# Edits to a nanobody against a cyclophilin-like domain-containing protein

Target, a cyclophilin-like domain-containing protein from Exiguobacterium: MEELNVSIRFETNLTAEALQARLPLTLSMQDLHQNEKYFYFDEPFPTNPERVGSIRAGDVMLYGDDCLVLFYKDVETSYAYTRIGRVEDFATLEPLLGSGTVELTFQK

Starting nanobody (the binder, numbered sequentially): QLQLVESGGGLVQAGGSMRLSCAASGFIYNHRIGWHRQAPGKQRELVAKITNSGTYYDDSVKGRFTISRDNTKNTVYLQMNSLKVEDTAVYYCAATSNDYPGDITYWGQGTQVTVSS

The predicted pose of the binder on its target:
Amino acid sequence: MEELNVSIRFETNLTAEALQARLPLTLSMQDLHQNEKYFYFDEPFPTNPERVGSIRAGDVMLYGDDCLVLFYKDVETSYAYTRIGRVEDFATLEPLLGSGTVELTFQK
Amino acid sequence: QLQLVESGGGLVQAGGSMRLSCAASGFIYNHRIGWHRQAPGKQRELVAKITNSGTYYDDSVKGRFTISRDNTKNTVYLQMNSLKVEDTAVYYCAATSNDYPGDITYWGQGTQVTVSS
Repeated sequence: MEELNVSIRFETNLTAEALQARLPLTLSMQDLHQNEKYFYFDEPFPTNPERVGSIRAGDVMLYGDDCLVLFYKDVETSYAYTRIGRVEDFATLEPLLGSGTVELTFQK
Repeated sequence: QLQLVESGGGLVQAGGSMRLSCAASGFIYNHRIGWHRQAPGKQRELVAKITNSGTYYDDSVKGRFTISRDNTKNTVYLQMNSLKVEDTAVYYCAATSNDYPGDITYWGQGTQVTVSS
């Protein structure tokens, strides 16, 4: 079975801890505008949203209290997110993401 | 604009059961649907949520409450069993669209549940 493995360098915050406690996870992530992949969880997370302004490719964020977002382009945004972390070795992952729905396995 | 109307609340003795209904004015199968509650002097909290992929329950109600839905009737239910006095609250139905980014949450007006000892 081929799978796309993702490791995250986590922030030190309650939101990051909550996701970390649930790993490993395999998620079928949807695409938005060829900028980011997103996934709605059933369980809410703790949040501390900020208007971050600028996003770098590889950033991992929570939108609202239940939407995990993995950015794969640099983006300017007016939306608020809670920072979770960054994808480790993003350069290896980026070309494999494609422009549509992708199944990603988030490792411990 | 989606409208939600809760019904089924009232007074019940501890240990009893009650079923809440949330009737929606339109299709809700593309929405994340939840029941929230707000007890006097406390913040509104999520009690149960149902999506197309599964359900979630707060630890305080696991094993006692069951969320379900009937998409043909655009209605969501909360079956509440083994009720405790601490379950006393106004219960709200909420539906949130899956429209990242900028999803919209629609709220009902609430229904009072009072559990007497």

All structures and effects on binding were computed, so they are plausible predictions rather than measurements.

## Y to K at position 100

Changing Y to K at position 100, in CDR3, was predicted to be deleterious relative to the starting design. The tyrosine had nestled among target L32, E36, Y38, Y40, Y63, C67, V69 and Y81, with side-chain hydrogen bonds to target E36 and Y81 and a backbone bond to target Y40. The mutant could not be placed reliably. A slender, charged lysine probably filled this largely aromatic and aliphatic pocket poorly, and the starting design remained the running best.

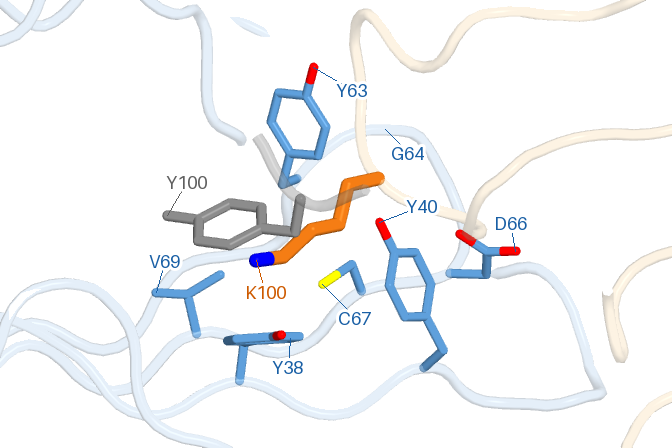
Y to K at position 100 laid onto the earlier pose, with the old side chain gray, the new one orange, and target Y38, Y40, Y63, G64, D66, C67 and V69 blue. Here and below, any dashes link polar atoms that lie close in one sampled model; the description keeps to bonds found in a majority of the models.

## Y to R at position 56

Y to R at position 56, in CDR2, was predicted to destabilize the complex and was dropped. The original ring had rested against target loop residues E43 and P44, whereas the mutant had no well-defined binding mode. Arginine could in principle pair with the glutamate, but that apparently did not make up for losing an aromatic face against the proline.

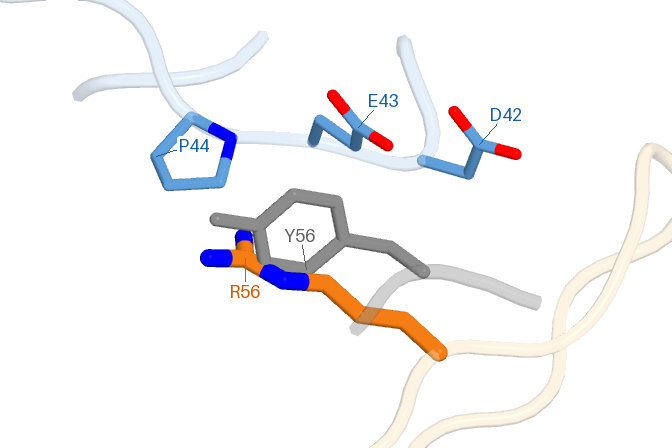
Y to R at position 56, with target D42, E43 and P44.

## S to Y at position 53

The mutant with S to Y at position 53, in CDR2, carried an edit predicted to be deleterious. Serine had hydrogen-bonded to target D42, and with tyrosine the binder's placement became uncertain. The much larger side chain may have crowded the approach to this target loop. Serine was retained.

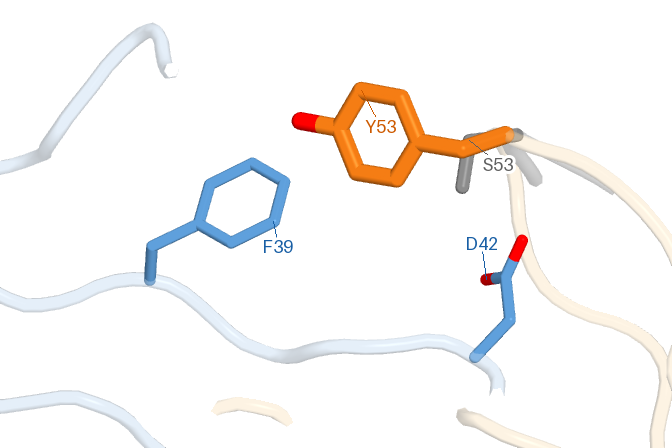
S to Y at position 53, with target F39 and D42.

## Y to F at position 56

Y to F at position 56 was predicted to be neutral. Phenylalanine lay against target E43 and P44 just as tyrosine had, suggesting that the ring supplied the useful contact and the hydroxyl added little. The running best kept its tyrosine.

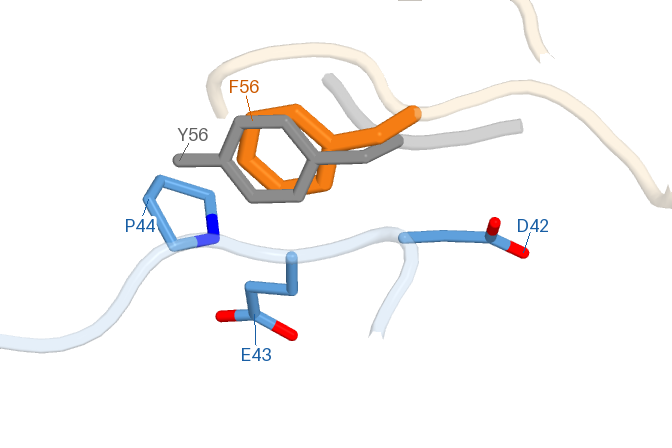
Y to F at position 56, with target D42, E43 and P44.

## T to V at position 51

For T to V at position 51, in CDR2, the prediction was a less stable complex. Threonine had donated a hydrogen bond to target D42, and the mutant yielded no dependable arrangement. Valine keeps the branched bulk but replaces the hydroxyl with a methyl, which may have obstructed the carboxylate while offering it no polar partner. The edit was discarded.

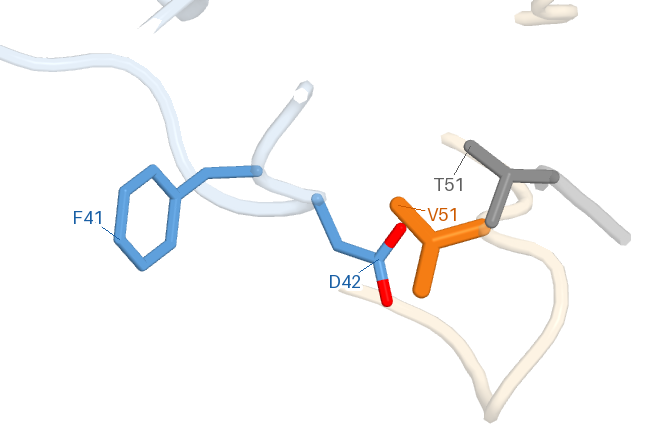
T to V at position 51 laid onto the earlier pose, with target F41 and D42.

## D to L at position 103

D to L at position 103, in CDR3, was predicted to be deleterious and was not kept. Aspartate had formed a hydrogen bond with target Y40, which a leucine side chain cannot do. That loss was a plausible cause, although the mutant's geometry was too uncertain to confirm it.

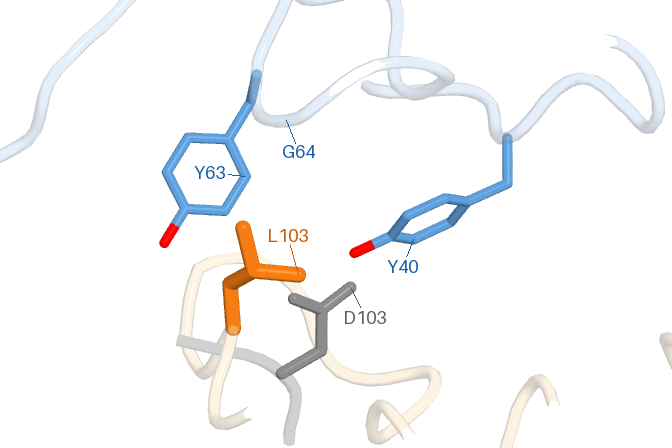
D to L at position 103, with target Y40, Y63 and G64.

## Y to R at position 100

Changing Y to R at position 100 was predicted to destabilize the complex. No convincing arrangement replaced the tyrosine's fit in the pocket or its hydrogen bonds to target E36 and Y81. As with lysine, the nearby glutamate was apparently not enough to accommodate a positive charge among so many hydrophobic neighbours. Tyrosine stayed.

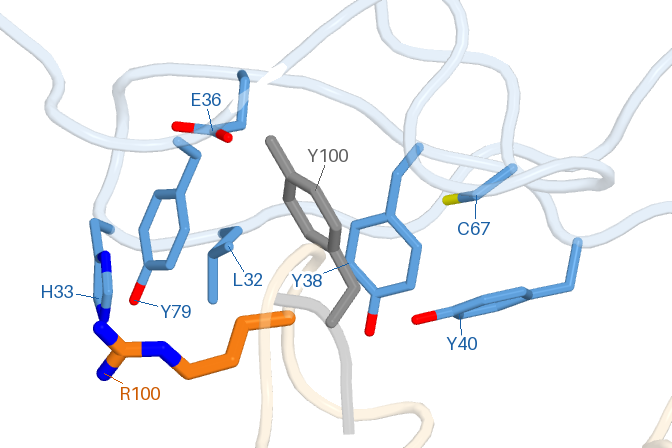
Y to R at position 100, with target L32, H33, E36, Y38, Y40, C67 and Y79.

## P to G at position 101

P to G at position 101, in CDR3, had a deleterious predicted effect. Proline had sat against target L32 and Y79, while the mutant's position on the target was unresolved. Glycine removed that nonpolar surface and probably loosened the backbone next to binder Y100. The running best was unchanged.

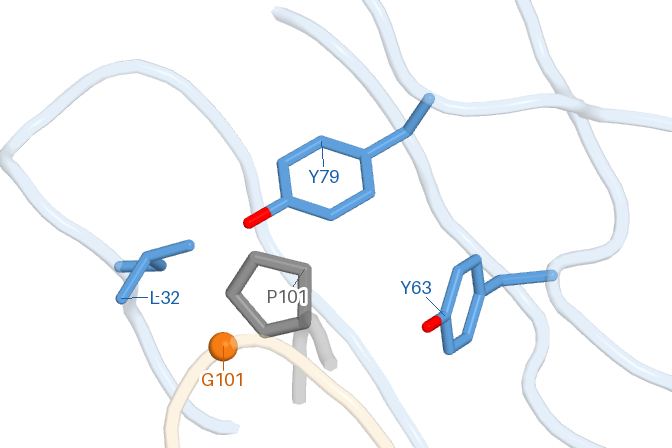
P to G at position 101 laid onto the earlier pose, with target L32, Y63 and Y79.

## K to N at position 49

With K to N at position 49, in CDR2, the complex was predicted to be destabilized. Lysine had run alongside target D42, hydrogen-bonded to the backbone of target F41 and D42, and formed a salt bridge with target D66. The mutant's contacts could not be assigned, but a short, neutral asparagine presumably lacked both the reach and the charge for this network. It was set aside.

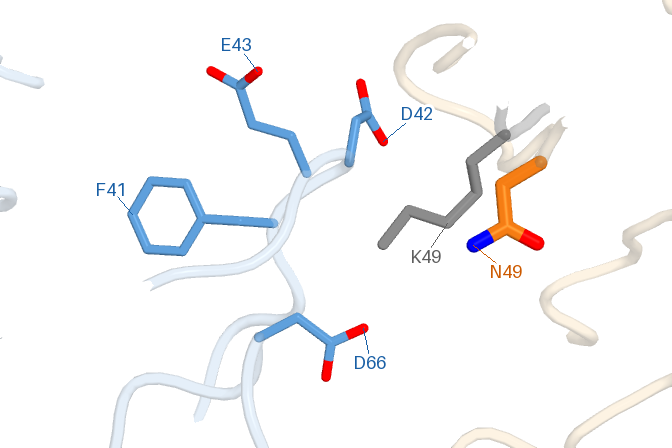
K to N at position 49, with target F41, D42, E43 and D66.

## K to Q at position 49

K to Q at position 49 was predicted to be deleterious, again leaving the binding mode unclear. Glutamine is longer than asparagine and can donate hydrogen bonds, but it cannot replace the salt bridge to target D66. Together, the two amides suggested that lysine's charge, perhaps with its full length, mattered. Lysine was retained.

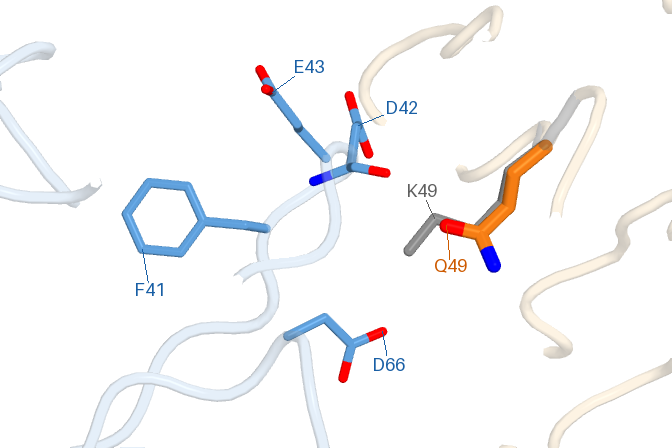
K to Q at position 49 laid onto the earlier pose, with target F41, D42, E43 and D66.

## S to T at position 97

S to T at position 97, in CDR3, was predicted to be beneficial, and this mutant became the running best. Serine had only grazed target Y40, and threonine made no persistent contact with the target, so the contacts did not explain the gain. The branched side chain might have steadied the loop.

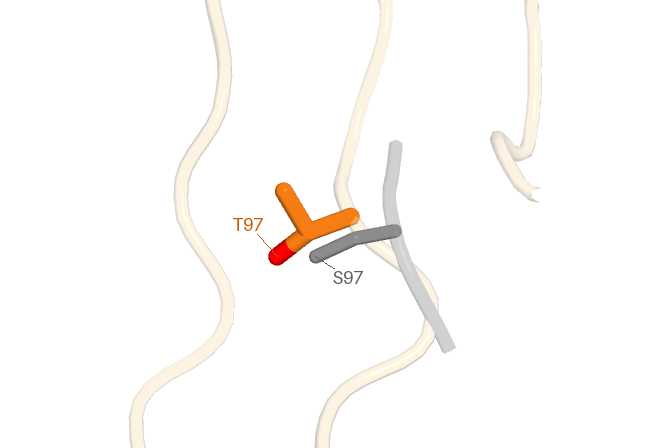
S to T at position 97, with no target residue close enough to be drawn.

## T to G at position 51

Changing T to G at position 51 was predicted to stabilize the complex greatly, and the edit joined binder T97 in the running best. Glycine gave up threonine's hydrogen bond to target D42 and merely brushed that residue, while binder K49 lost its bond to the target D42 backbone. In exchange, the backbones of binder N52, S53 and G54 all gained hydrogen bonds to target D42.

Removing the side chain probably let the CDR2 turn close around the carboxylate, much as consecutive backbone amides often cradle an anion. This reading also fitted valine, which had lost the hydroxyl without freeing any room.

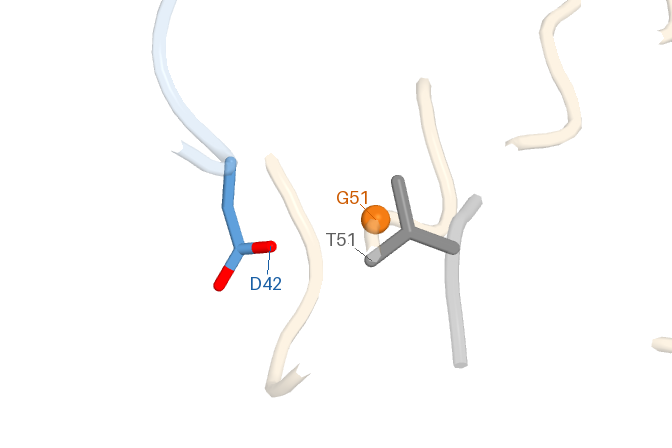
T to G at position 51, with target D42.

## S to Y at position 53 and D to P at position 103

Together, S to Y at position 53 and D to P at position 103 were predicted to be strongly deleterious, and neither was kept. Binder Y53 retained the backbone bond to target D42 but traded serine's side-chain bond for packing against target F39 and D42. Binder P103 leaned on target Y63, and the aspartate's bond to target Y40 disappeared. The binder also shifted, losing the packing of its L46 against target P44 and of its Y100 against target Y81. The tyrosine edit had been unfavourable alone in the starting design, but proline's share of the penalty could not be isolated.

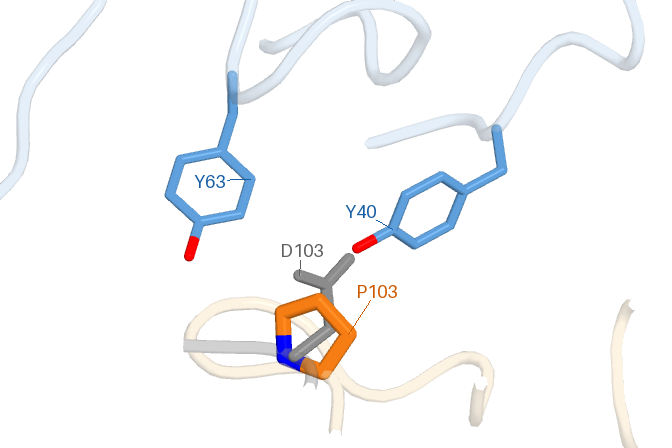
D to P at position 103, with target Y40 and Y63.

## Y to S at position 29 and G to N at position 102

Combining Y to S at position 29 with G to N at position 102 was predicted to be beneficial, and both entered the running best. Position 29, in CDR1, had no lasting target contact before or after. In CDR3, a backbone hydrogen bond from glycine to target Y63 gave way to a bond from asparagine to target Y79. Meanwhile, binder S53 lost its side-chain bond to target D42, and binder Y100 its packing against target Y40. An amide is a suitable partner for a tyrosine hydroxyl, but neither edit was tested alone, so the gain belonged to the pair.

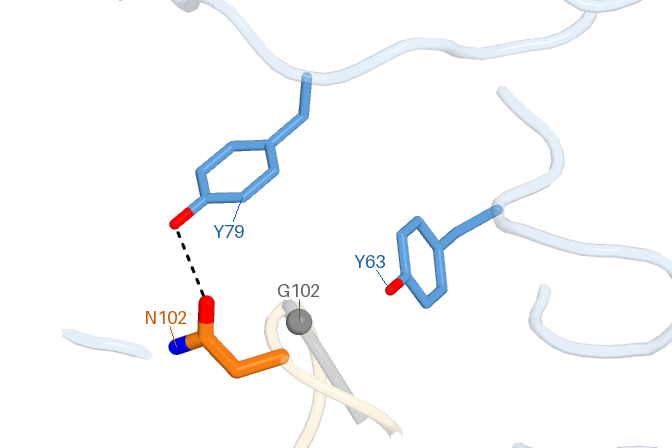
G to N at position 102, with target Y63 and Y79.

## Y to M at position 56 and D to F at position 99

Y to M at position 56 with D to F at position 99 was predicted to destabilize the complex severely. Binder Y56 had covered target E43 and P44, whereas binder D99, in CDR3, had only skimmed target Y40. The mutant gave no trustworthy arrangement. Losing the flat ring, adding hydrophobic bulk beside binder Y100, or both could have been responsible. Neither edit was carried forward.

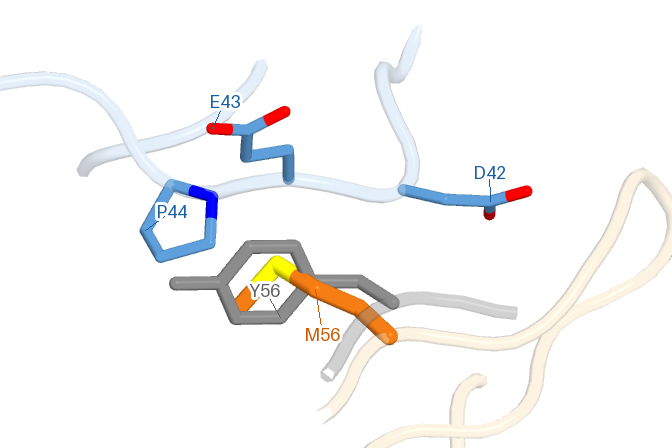
Y to M at position 56, with target D42, E43 and P44.

## Y to E at position 56

Y to E at position 56 was predicted to be strongly deleterious and was rejected. The ring that had met target E43 and P44 was gone, and the binder could not be positioned with confidence. Glutamate probably offered the proline little surface while bringing a negative charge close to target D42 and E43.

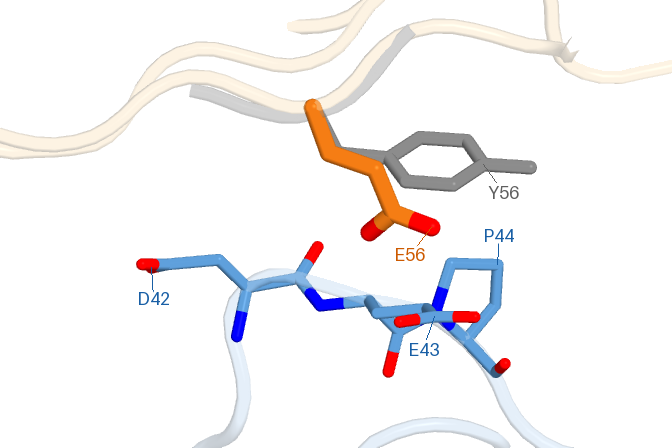
Y to E at position 56 laid onto the earlier pose, with target D42, E43 and P44.

## The edits carried forward

The overall best design combined Y to S at position 29, T to G at position 51, S to T at position 97 and G to N at position 102. It was predicted to form a far more stable complex than the starting design, with a confidently modelled interface.

Final nanobody: QLQLVESGGGLVQAGGSMRLSCAASGFISNHRIGWHRQAPGKQRELVAKIGNSGTYYDDSVKGRFTISRDNTKNTVYLQMNSLKVEDTAVYYCAATTNDYPNDITYWGQGTQVTVSS

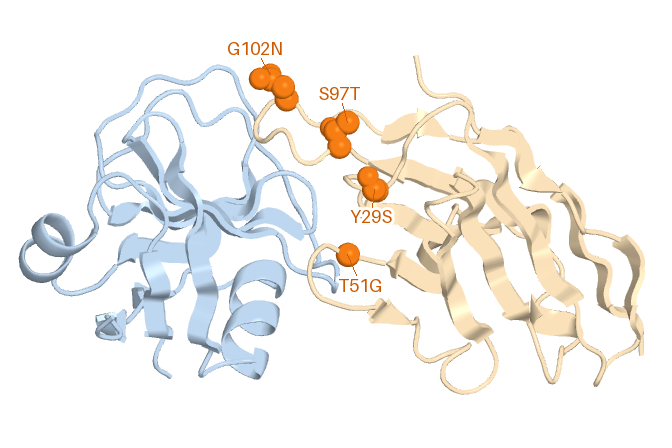
The whole final complex, with the target pale blue, the binder pale orange and the side chains that differ from the start as orange spheres.

The predictions favoured an interface carried by binder CDR3 and CDR2. In CDR3, they favoured tyrosine at 100 to fill the target pocket and bond to its E36 and Y81, proline at 101 against target L32 and Y79, and aspartate at 103 to bond to target Y40. Threonine at 97 helped for unclear reasons, while serine at 29 and asparagine at 102 were supported only together.

In CDR2, they favoured lysine at 49 opposite target D66, glycine at 51 with the adjoining backbone engaging target D42, and tyrosine or phenylalanine at 56 against target E43 and P44. Binder R32, contacting target Y40 and D66, and binder L46, against target P44, completed the interface but were never varied.

The predictions argued against a positive charge at binder position 100, glycine at 101, leucine at 103, neutral amides at 49, valine at 51, a bulky tyrosine at 53, and a charged residue of either sign in place of the ring at 56.